# Design review: a minibinder against GatB/YqeY

The starting design was a 65-residue minibinder that laid two helices across a mostly helical face of GatB/YqeY from Candidatus Saccharibacteria.

Target sequence: MANLKERIQADLKSAMLARDSLKTVTLQGLKAVILNEEVAKNVRDTGLDDIRIEQLIAREIKKRDEAAEMYEQGLNQQSAEKERAEKQILSVYLPDQLGESEIQDIVDSVITELNSEGIKDMGRVIATVKNKTGNKADGAVVAKLVKKRLQ

Starting design: MTRERLVDIMEEFLDLFEKMEERFLRRARARGDHDPGRILRKLRRLQRRALYMWEAFADEEDRRQ

In silico complex, binder last:
């Protein structure tokens, strides 16, 4: 299978051939984010692995979520829709996401495994759940469900 | 000129831009600047402008065919 970086590059070329301007700009921006990280970590020779690229993509999606909400609050629906469209383009590169009930099951399992007694253990529980879910779950959703469970 | 050839040319341009961006990043880090965000935003803005210009040119070429 082609790695994620190679897949992104192929999709960029396809978007340019298909005249998909939004996808072209979005994927070129993602490549720039990857380049920045590779230089920062001094791994340009080997490249980032797929897991680290997924982490960058999740971060970029969160930025678009926050921007879309800000544009809605400012009554700029066109800009909000553009941010959501970019998010959708980026989302195809993340692994299949866990549903909320699946995340809740993992949270309950971790709480039992760690013998957690309440709010004082929240940080440990969140960290352990995030380690198990990886990029299949939004960290904010994990934190929300852990907090709710340990209240 | 075909769309495929236009895309190939733009890919070569973007590769050169990437090399230039990499050089700027490495120089910033050598100076101890671990977050050169302002320079990177300017470079990405230039890159976006180049992509828009290429799209406009490619659309014009398509109409001639």
């Amino acid at each position: 299978m082609a790695n994620l970086k190679e897949r992104i590059q192929a999709d960029l070329k396809s978007a340019m051939l298909a005249r998909d301007s939004l996808k072209t700009v979005t994927l070129q921006g993602l490549k720039a984010v990857i380049l920045n990280e590779e230089v920062a970590k001094n791994v340009r020779d080997t490249g980032l692995d797929d897991i680290r690229i997924e982490q960058l993509i999740a971060r970029e999606i969160k930025k678009r979520d926050e921007a879309a909400e800000m544009y809605e609050q400012g009554l700029n629906q066109q800009s909000a829709e553009k941010e959501r469209a970019e998010k959708q383009i980026l989302s195809v590169y993340l692994p299949d996401q866990l549903g909320e009930s699946e995340i809740q099951d993992i949270v309950d399992s971790v709480i039992t495994e760690l013998n957690s007694e309440g709010i004082k253990d929240m940080g440990r529980v969140i960290a352990t759940v995030k380690n198990k879910t990886g990029n299949k779950a939004d960290g904010a959703v994990v934190a929300k469900l852990v907090k709710k469970r340990l209240q | 000129m075909t769309r495929e050839r236009l895309v190939d040319i733009m890919e070569e341009f973007l590769d050169l831009f990437e090399k230039m961006e990499e050089r700027f990043l490495r120089r910033a880090r050598a100076r101890g600047d671990h977050d050169p965000g302002r320079i990177l935003r300017k470079l990405r803005r230039l890159q976006r402008r180049a992509l828009y210009m290429w799209e406009a040119f490619a659309d014009e070429e398509d109409r001639r065919q």

Helix 1 ran from target Lys13, Met16 and Leu17 to target Leu35, Val39 and Arg44, with salt bridges to the lysine and the arginine. Helix 2 returned past target Ala32 and Gln28 to the loop at target Arg19. Below, residues belong to the binder unless marked as the target's. All structures and binding outcomes were computational estimates, and none was measured.

1. The predicted binding outlook for E4M with R48F was strongly negative. Glu4 had only grazed target Leu17, and Arg48 target Val25. The variant could not be placed reliably on the target, and those marginal contacts did not reveal why, or which mutation was responsible.

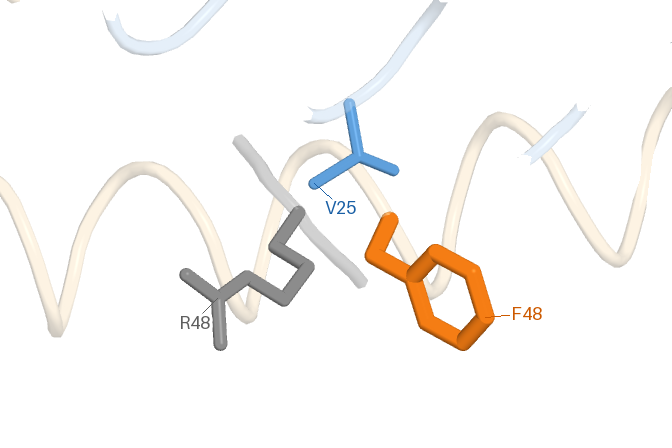
R48F beside target Val25, with the old side chain in gray, the new one in orange and target residues in blue. Each close-up shows one of several predicted models, with close polar atoms joined by dashes; the text counts only contacts that most of the models share.

2. Swapped into the baseline, E11H impaired predicted binding. Glu11 in helix 1 had rested against target Lys13 and Met16, forming a salt bridge with the lysine. Histidine kept the packing but traded the bridge for a hydrogen bond to target Gln9. Other contacts shifted too, with Trp54 leaving target Met16, so the cause was uncertain.

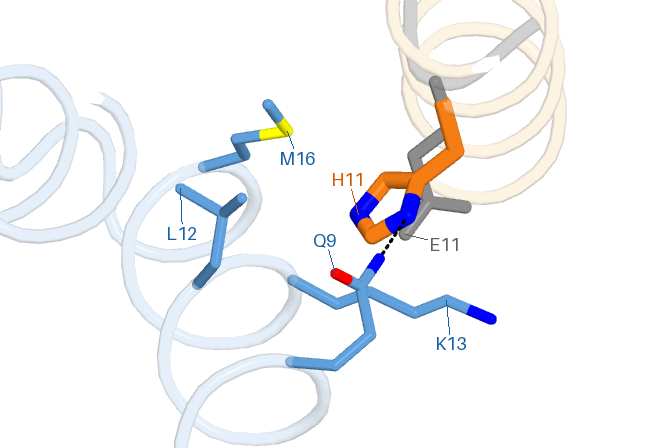
E11H among target Gln9, Leu12, Lys13 and Met16.

3. In terms of modelled binding, E55F with D62E was an improvement, and the pair entered the baseline. Glu55 in helix 2 had scarcely reached target Ser21 and Thr24, whereas phenylalanine lay against both and against target Arg19. Glu62 preserved the aspartate's salt bridge to that arginine. The ring's added packing was a plausible cause, but neither mutation was tried alone.

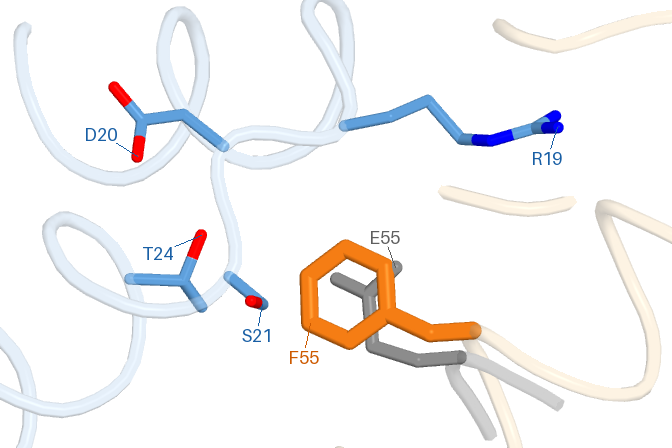
E55F beside target Arg19, Asp20, Ser21 and Thr24.

4. Introducing E11R was predicted to lower binding sharply, and no dependable bound arrangement emerged. The mutation put a positive charge where glutamate had paired with target Lys13, so repulsion was a likely reason.

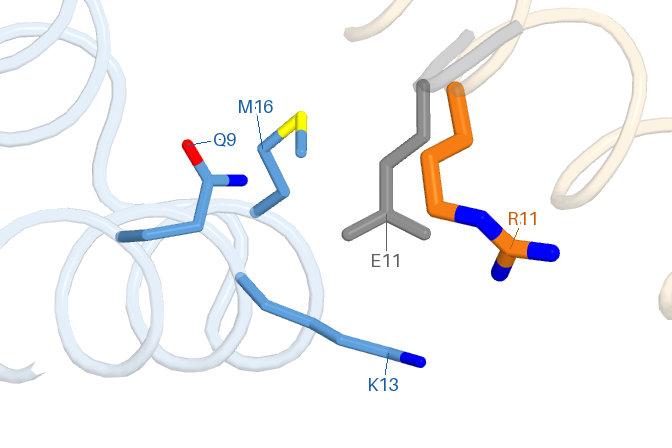
E11R overlaid on the baseline's pose, with target Gln9, Lys13 and Met16.

5. Against the target, R3K made for an essentially unchanged binder in the prediction and was not kept. Arg3, at the start of helix 1, had hydrogen-bonded to the backbone of target Leu17 and leaned on target Arg19. Lysine only brushed that arginine. Relief of like-charge repulsion may have offset the lost contacts.

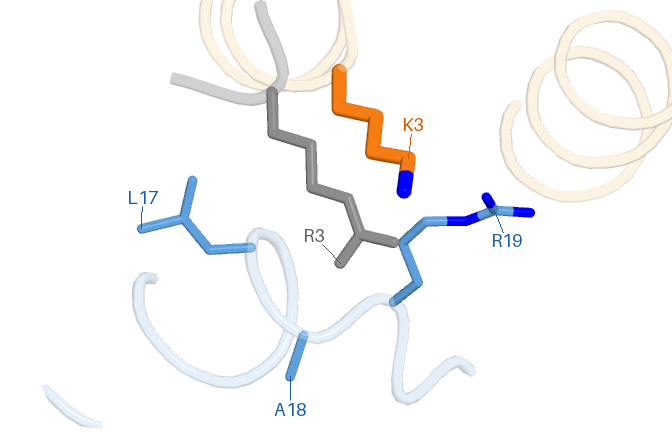
R3K near target Leu17, Ala18 and Arg19.

6. For V7A with E22D, the computed binding outlook was strongly negative. Both shortened helix 1 side chains. Ala7 still met target Met16 and Leu17 but lost target Lys13, while Asp22 kept the salt bridge to target Arg44 without packing against it. Reduced reach at either site could have mattered.

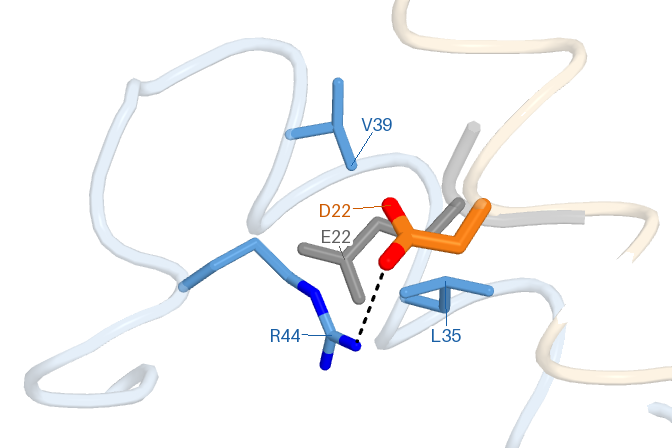
E22D beside target Leu35, Val39 and Arg44.

7. Placed in the baseline, E22L and L51P severely impaired predicted binding, leaving no credible placement on the target. Leucine could not supply Glu22's salt bridge to target Arg44. Proline removed a side chain covering target Thr24, Val25 and Gln28, and probably disturbed helix 2. The two effects could not be separated.

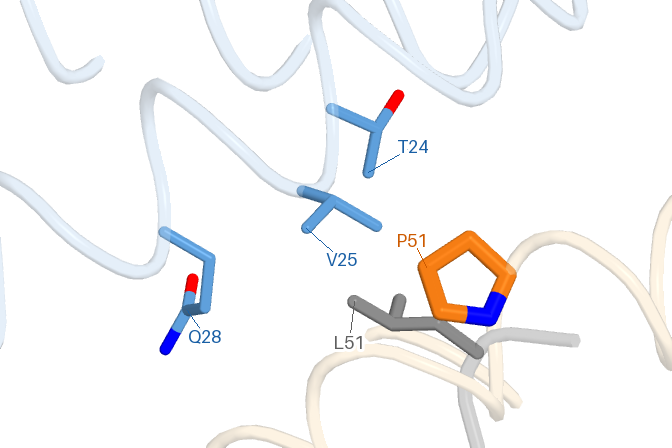
L51P with target Thr24, Val25 and Gln28.

8. For expected binding, E18W with R44Y was a large setback. Glu18 had formed salt bridges with target Lys31 and Arg44, and the binder's own Arg44 had rested on target Ala32. With two bulky aromatics in their place, the complex could not be modelled with confidence. Lost charge pairing and crowding were both possible causes.

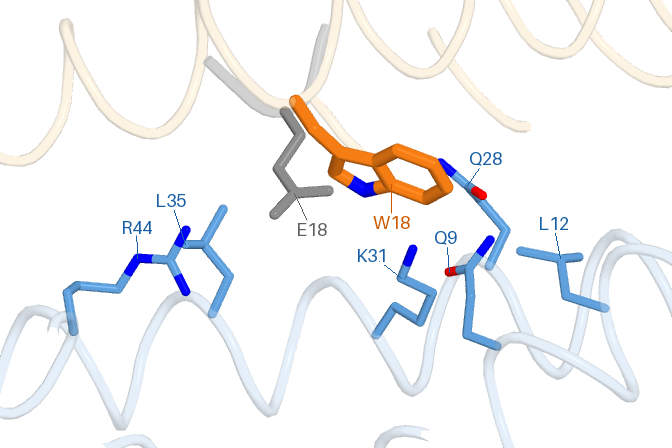
E18W amid target residues including Gln28, Lys31, Leu35 and Arg44.

9. Introducing E21F and F55T lowered computed binding. Phe21 touched target Leu35 as glutamate had. Thr55 retained only target Ser21, giving up the ring's contacts with target Arg19 and Thr24. This suggested that position 55 benefited from a large side chain, although E21F might have contributed to the loss.

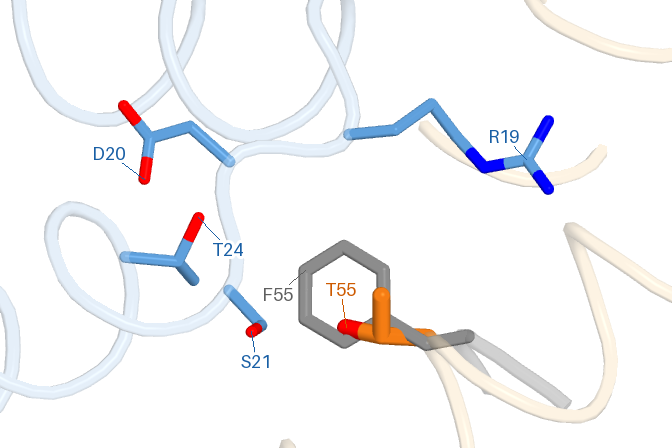
F55T near target Arg19, Asp20, Ser21 and Thr24.

10. Against the target, E22F made for a worse predicted binder. The ring kept contact with target Leu35 and Arg44 and added target Val39, but the salt bridge to the arginine was gone. Extra hydrophobic contact apparently did not repay the lost charge pair.

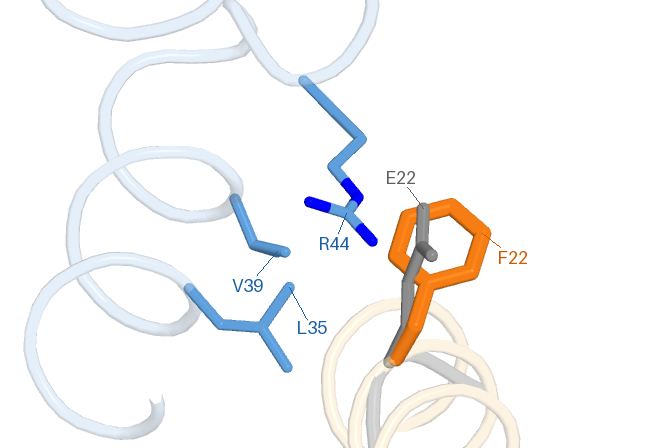
E22F among target Leu35, Val39 and Arg44.

11. The modelled binding outlook for R3K with E11L was neutral, and the baseline stood. Leu11 gave up the salt bridge to target Lys13 while nestling against target Leu12, Lys13 and Met16. Lys3 touched target Leu17 without arginine's backbone hydrogen bond. Either both mutations mattered little or their effects cancelled.

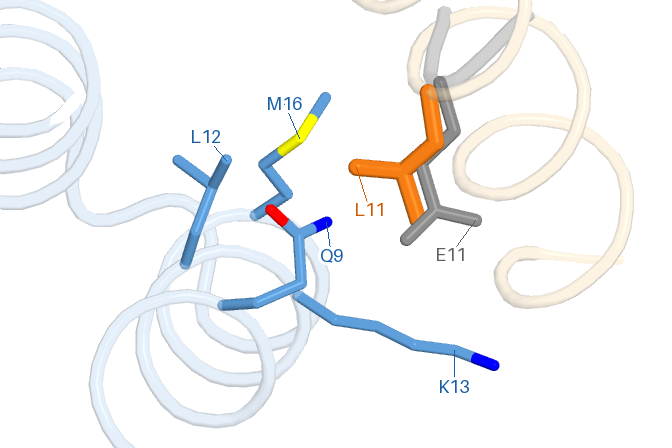
E11L beside target Gln9, Leu12, Lys13 and Met16.

12. Swapped into the baseline, E22K weakened predicted binding. Lysine stayed on target Leu35 but lost target Arg44, and Glu18 lost both its salt bridges as well. Arg26 and Arg29 now lay close to that target arginine, suggesting that this end of helix 1 had become too positive.

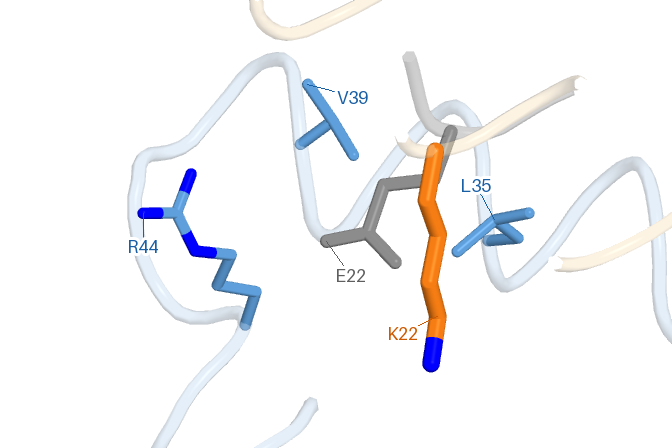
E22K with target Leu35, Val39 and Arg44.

13. In terms of computed binding, E11L with L14F fell behind the baseline. Leu11 again met target Leu12, Lys13 and Met16, and Phe14 kept leucine's contacts with target Met16 and Gln28. However, Val7 lost target Lys13 and Leu51 lost target Gln28, perhaps because the larger ring displaced nearby packing.

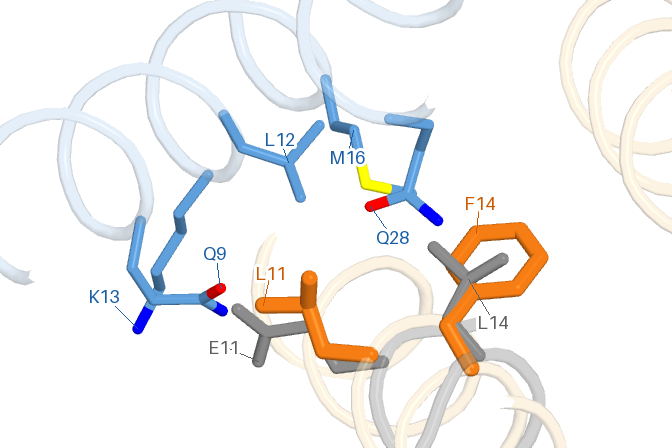
E11L and L14F with target Gln9, Leu12, Lys13, Met16 and Gln28.

14. Introducing E11L alone raised predicted binding greatly, and it joined the baseline. Leucine lost the salt bridge but still lay against target Lys13 and Met16, where a nonpolar side chain probably better suited the methionine and the lysine's hydrocarbon stem. Arg3 gained a hydrogen bond to the backbone of target Met16, and Phe55 reached target Met16 and Asp20. By comparison, R3K in step 11 and L14F in step 13 had each erased this benefit, even though R3K alone had been neutral.

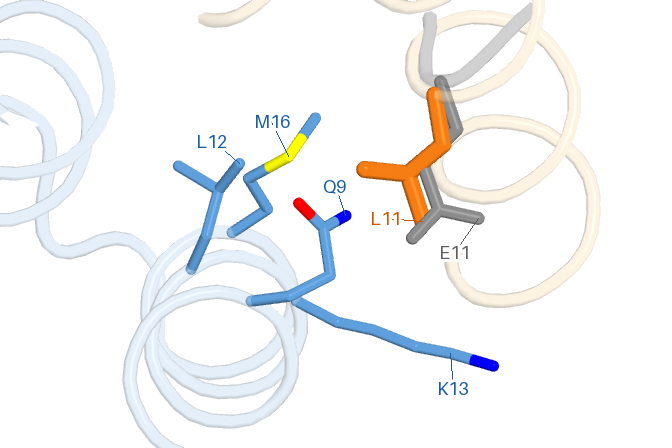
E11L among target Gln9, Leu12, Lys13 and Met16.

15. Against the target, A30H with W54F made for a worse binder in the model. Position 30 had no persistent target contact before or after. Phe54 still touched target Met16, though its smaller ring may have covered the methionine less well than tryptophan. This step alone could not assign the loss.

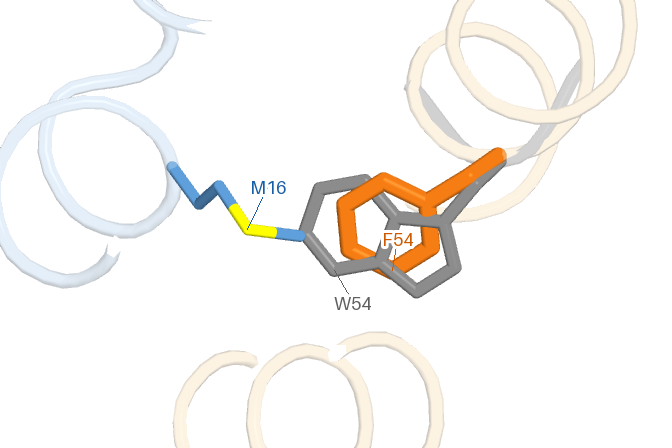
W54F beside target Met16.

16. The expected binding outlook for L51V was strongly negative. Valine held target Thr24 and Val25 but fell short of target Gln28. Arg3 also lost its hydrogen bond to target Met16, and Phe55 left target Asp20. A shorter side chain that is less favorable in helices may have changed how helix 2 was seated.

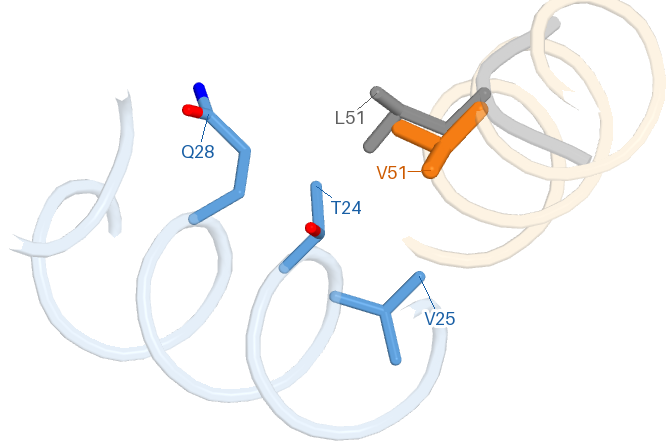
L51V beside target Thr24, Val25 and Gln28.

17. Put into the baseline, Y52R badly impaired modelled binding. Tyrosine had lain on target Ser21 and Val25, whereas arginine found no lasting partner, and Arg3 and Phe55 each lost an interaction with target Met16. A flexible, charged side chain seemed a poor substitute for the ring's flat surface.

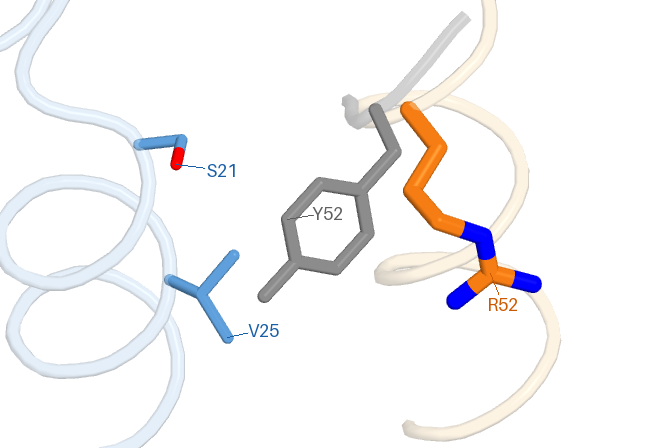
Y52R with target Ser21 and Val25.

18. In terms of predicted binding, A30H was neither a gain nor a loss, and it was not carried forward. Neither side chain engaged the target steadily from this end of helix 1. That pointed to W54F as the likely source of the loss in step 15.

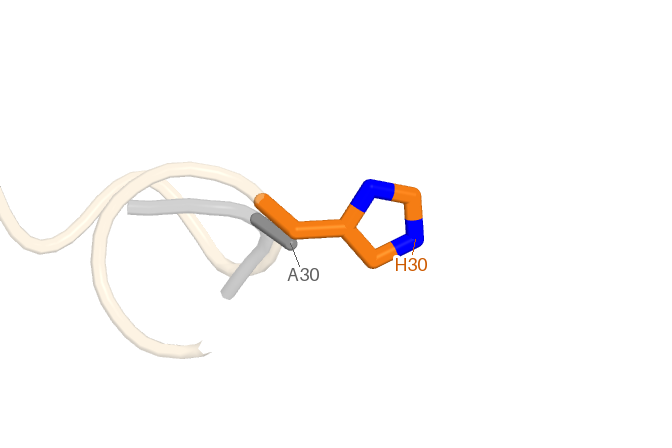
A30H, with no target residue near enough to be drawn.

19. Introducing R26P lowered computed binding steeply. Arg26 had leaned on target Arg44, while proline touched target Val39 instead. Proline lacks the backbone NH that a helix uses for hydrogen bonding, and a distorted helix 1 might explain why the distant Arg3 and Phe55 lost interactions with target Met16.

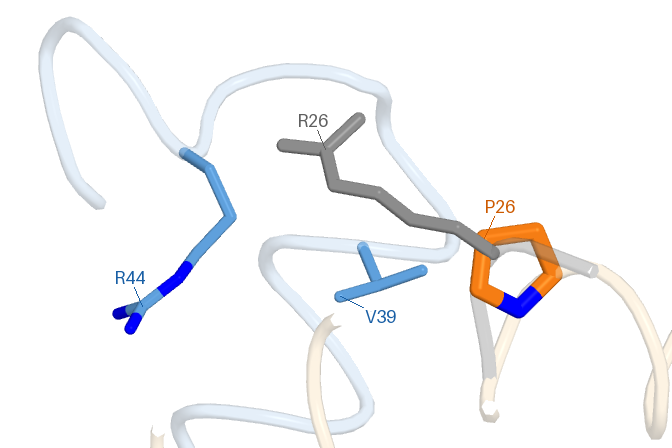
R26P near target Val39 and Arg44.

The best design came from step 14 and carried E11L, E55F and D62E. Its predicted binding was far better than that of the start, and its interface was modelled with confidence.

Final design: MTRERLVDIMLEFLDLFEKMEERFLRRARARGDHDPGRILRKLRRLQRRALYMWFAFADEEERRQ

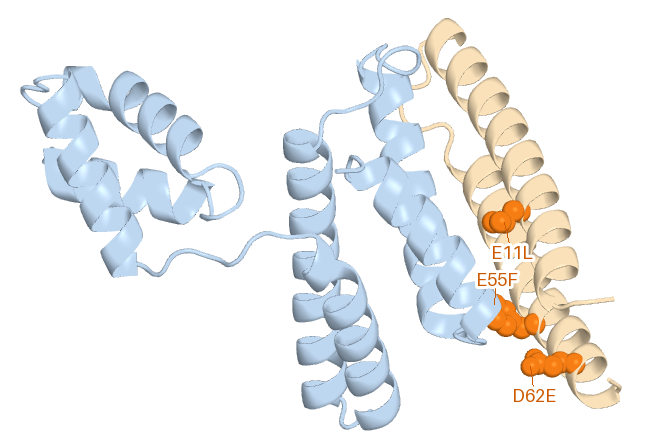
The final complex, with the target in pale blue, the binder in pale orange and the E11L, E55F and D62E side chains as orange spheres.

The predictions favored a nonpolar cluster around target Met16, built from Val7, Met10, Leu11, Trp54 and Phe55. At position 11, leucine outperformed glutamate, histidine and arginine, and its benefit depended on keeping Arg3 over lysine and Leu14 over phenylalanine. Along helix 2, they favored leucine's reach at position 51 and an aromatic ring at 52, which together covered target Ser21, Thr24, Val25 and Gln28.

Near target Lys31 and Arg44, the predictions favored the acidic pair Glu18 and Glu22. The evidence was firmest at position 22, where both single mutations did worse. Asp8 and Glu62 supplied further salt bridges, to target Lys13 and Arg19 respectively. The changes to avoid were positive charge at 11, 22 or 52, a smaller side chain at 51 and probably at 54 and 55, and proline within the helices.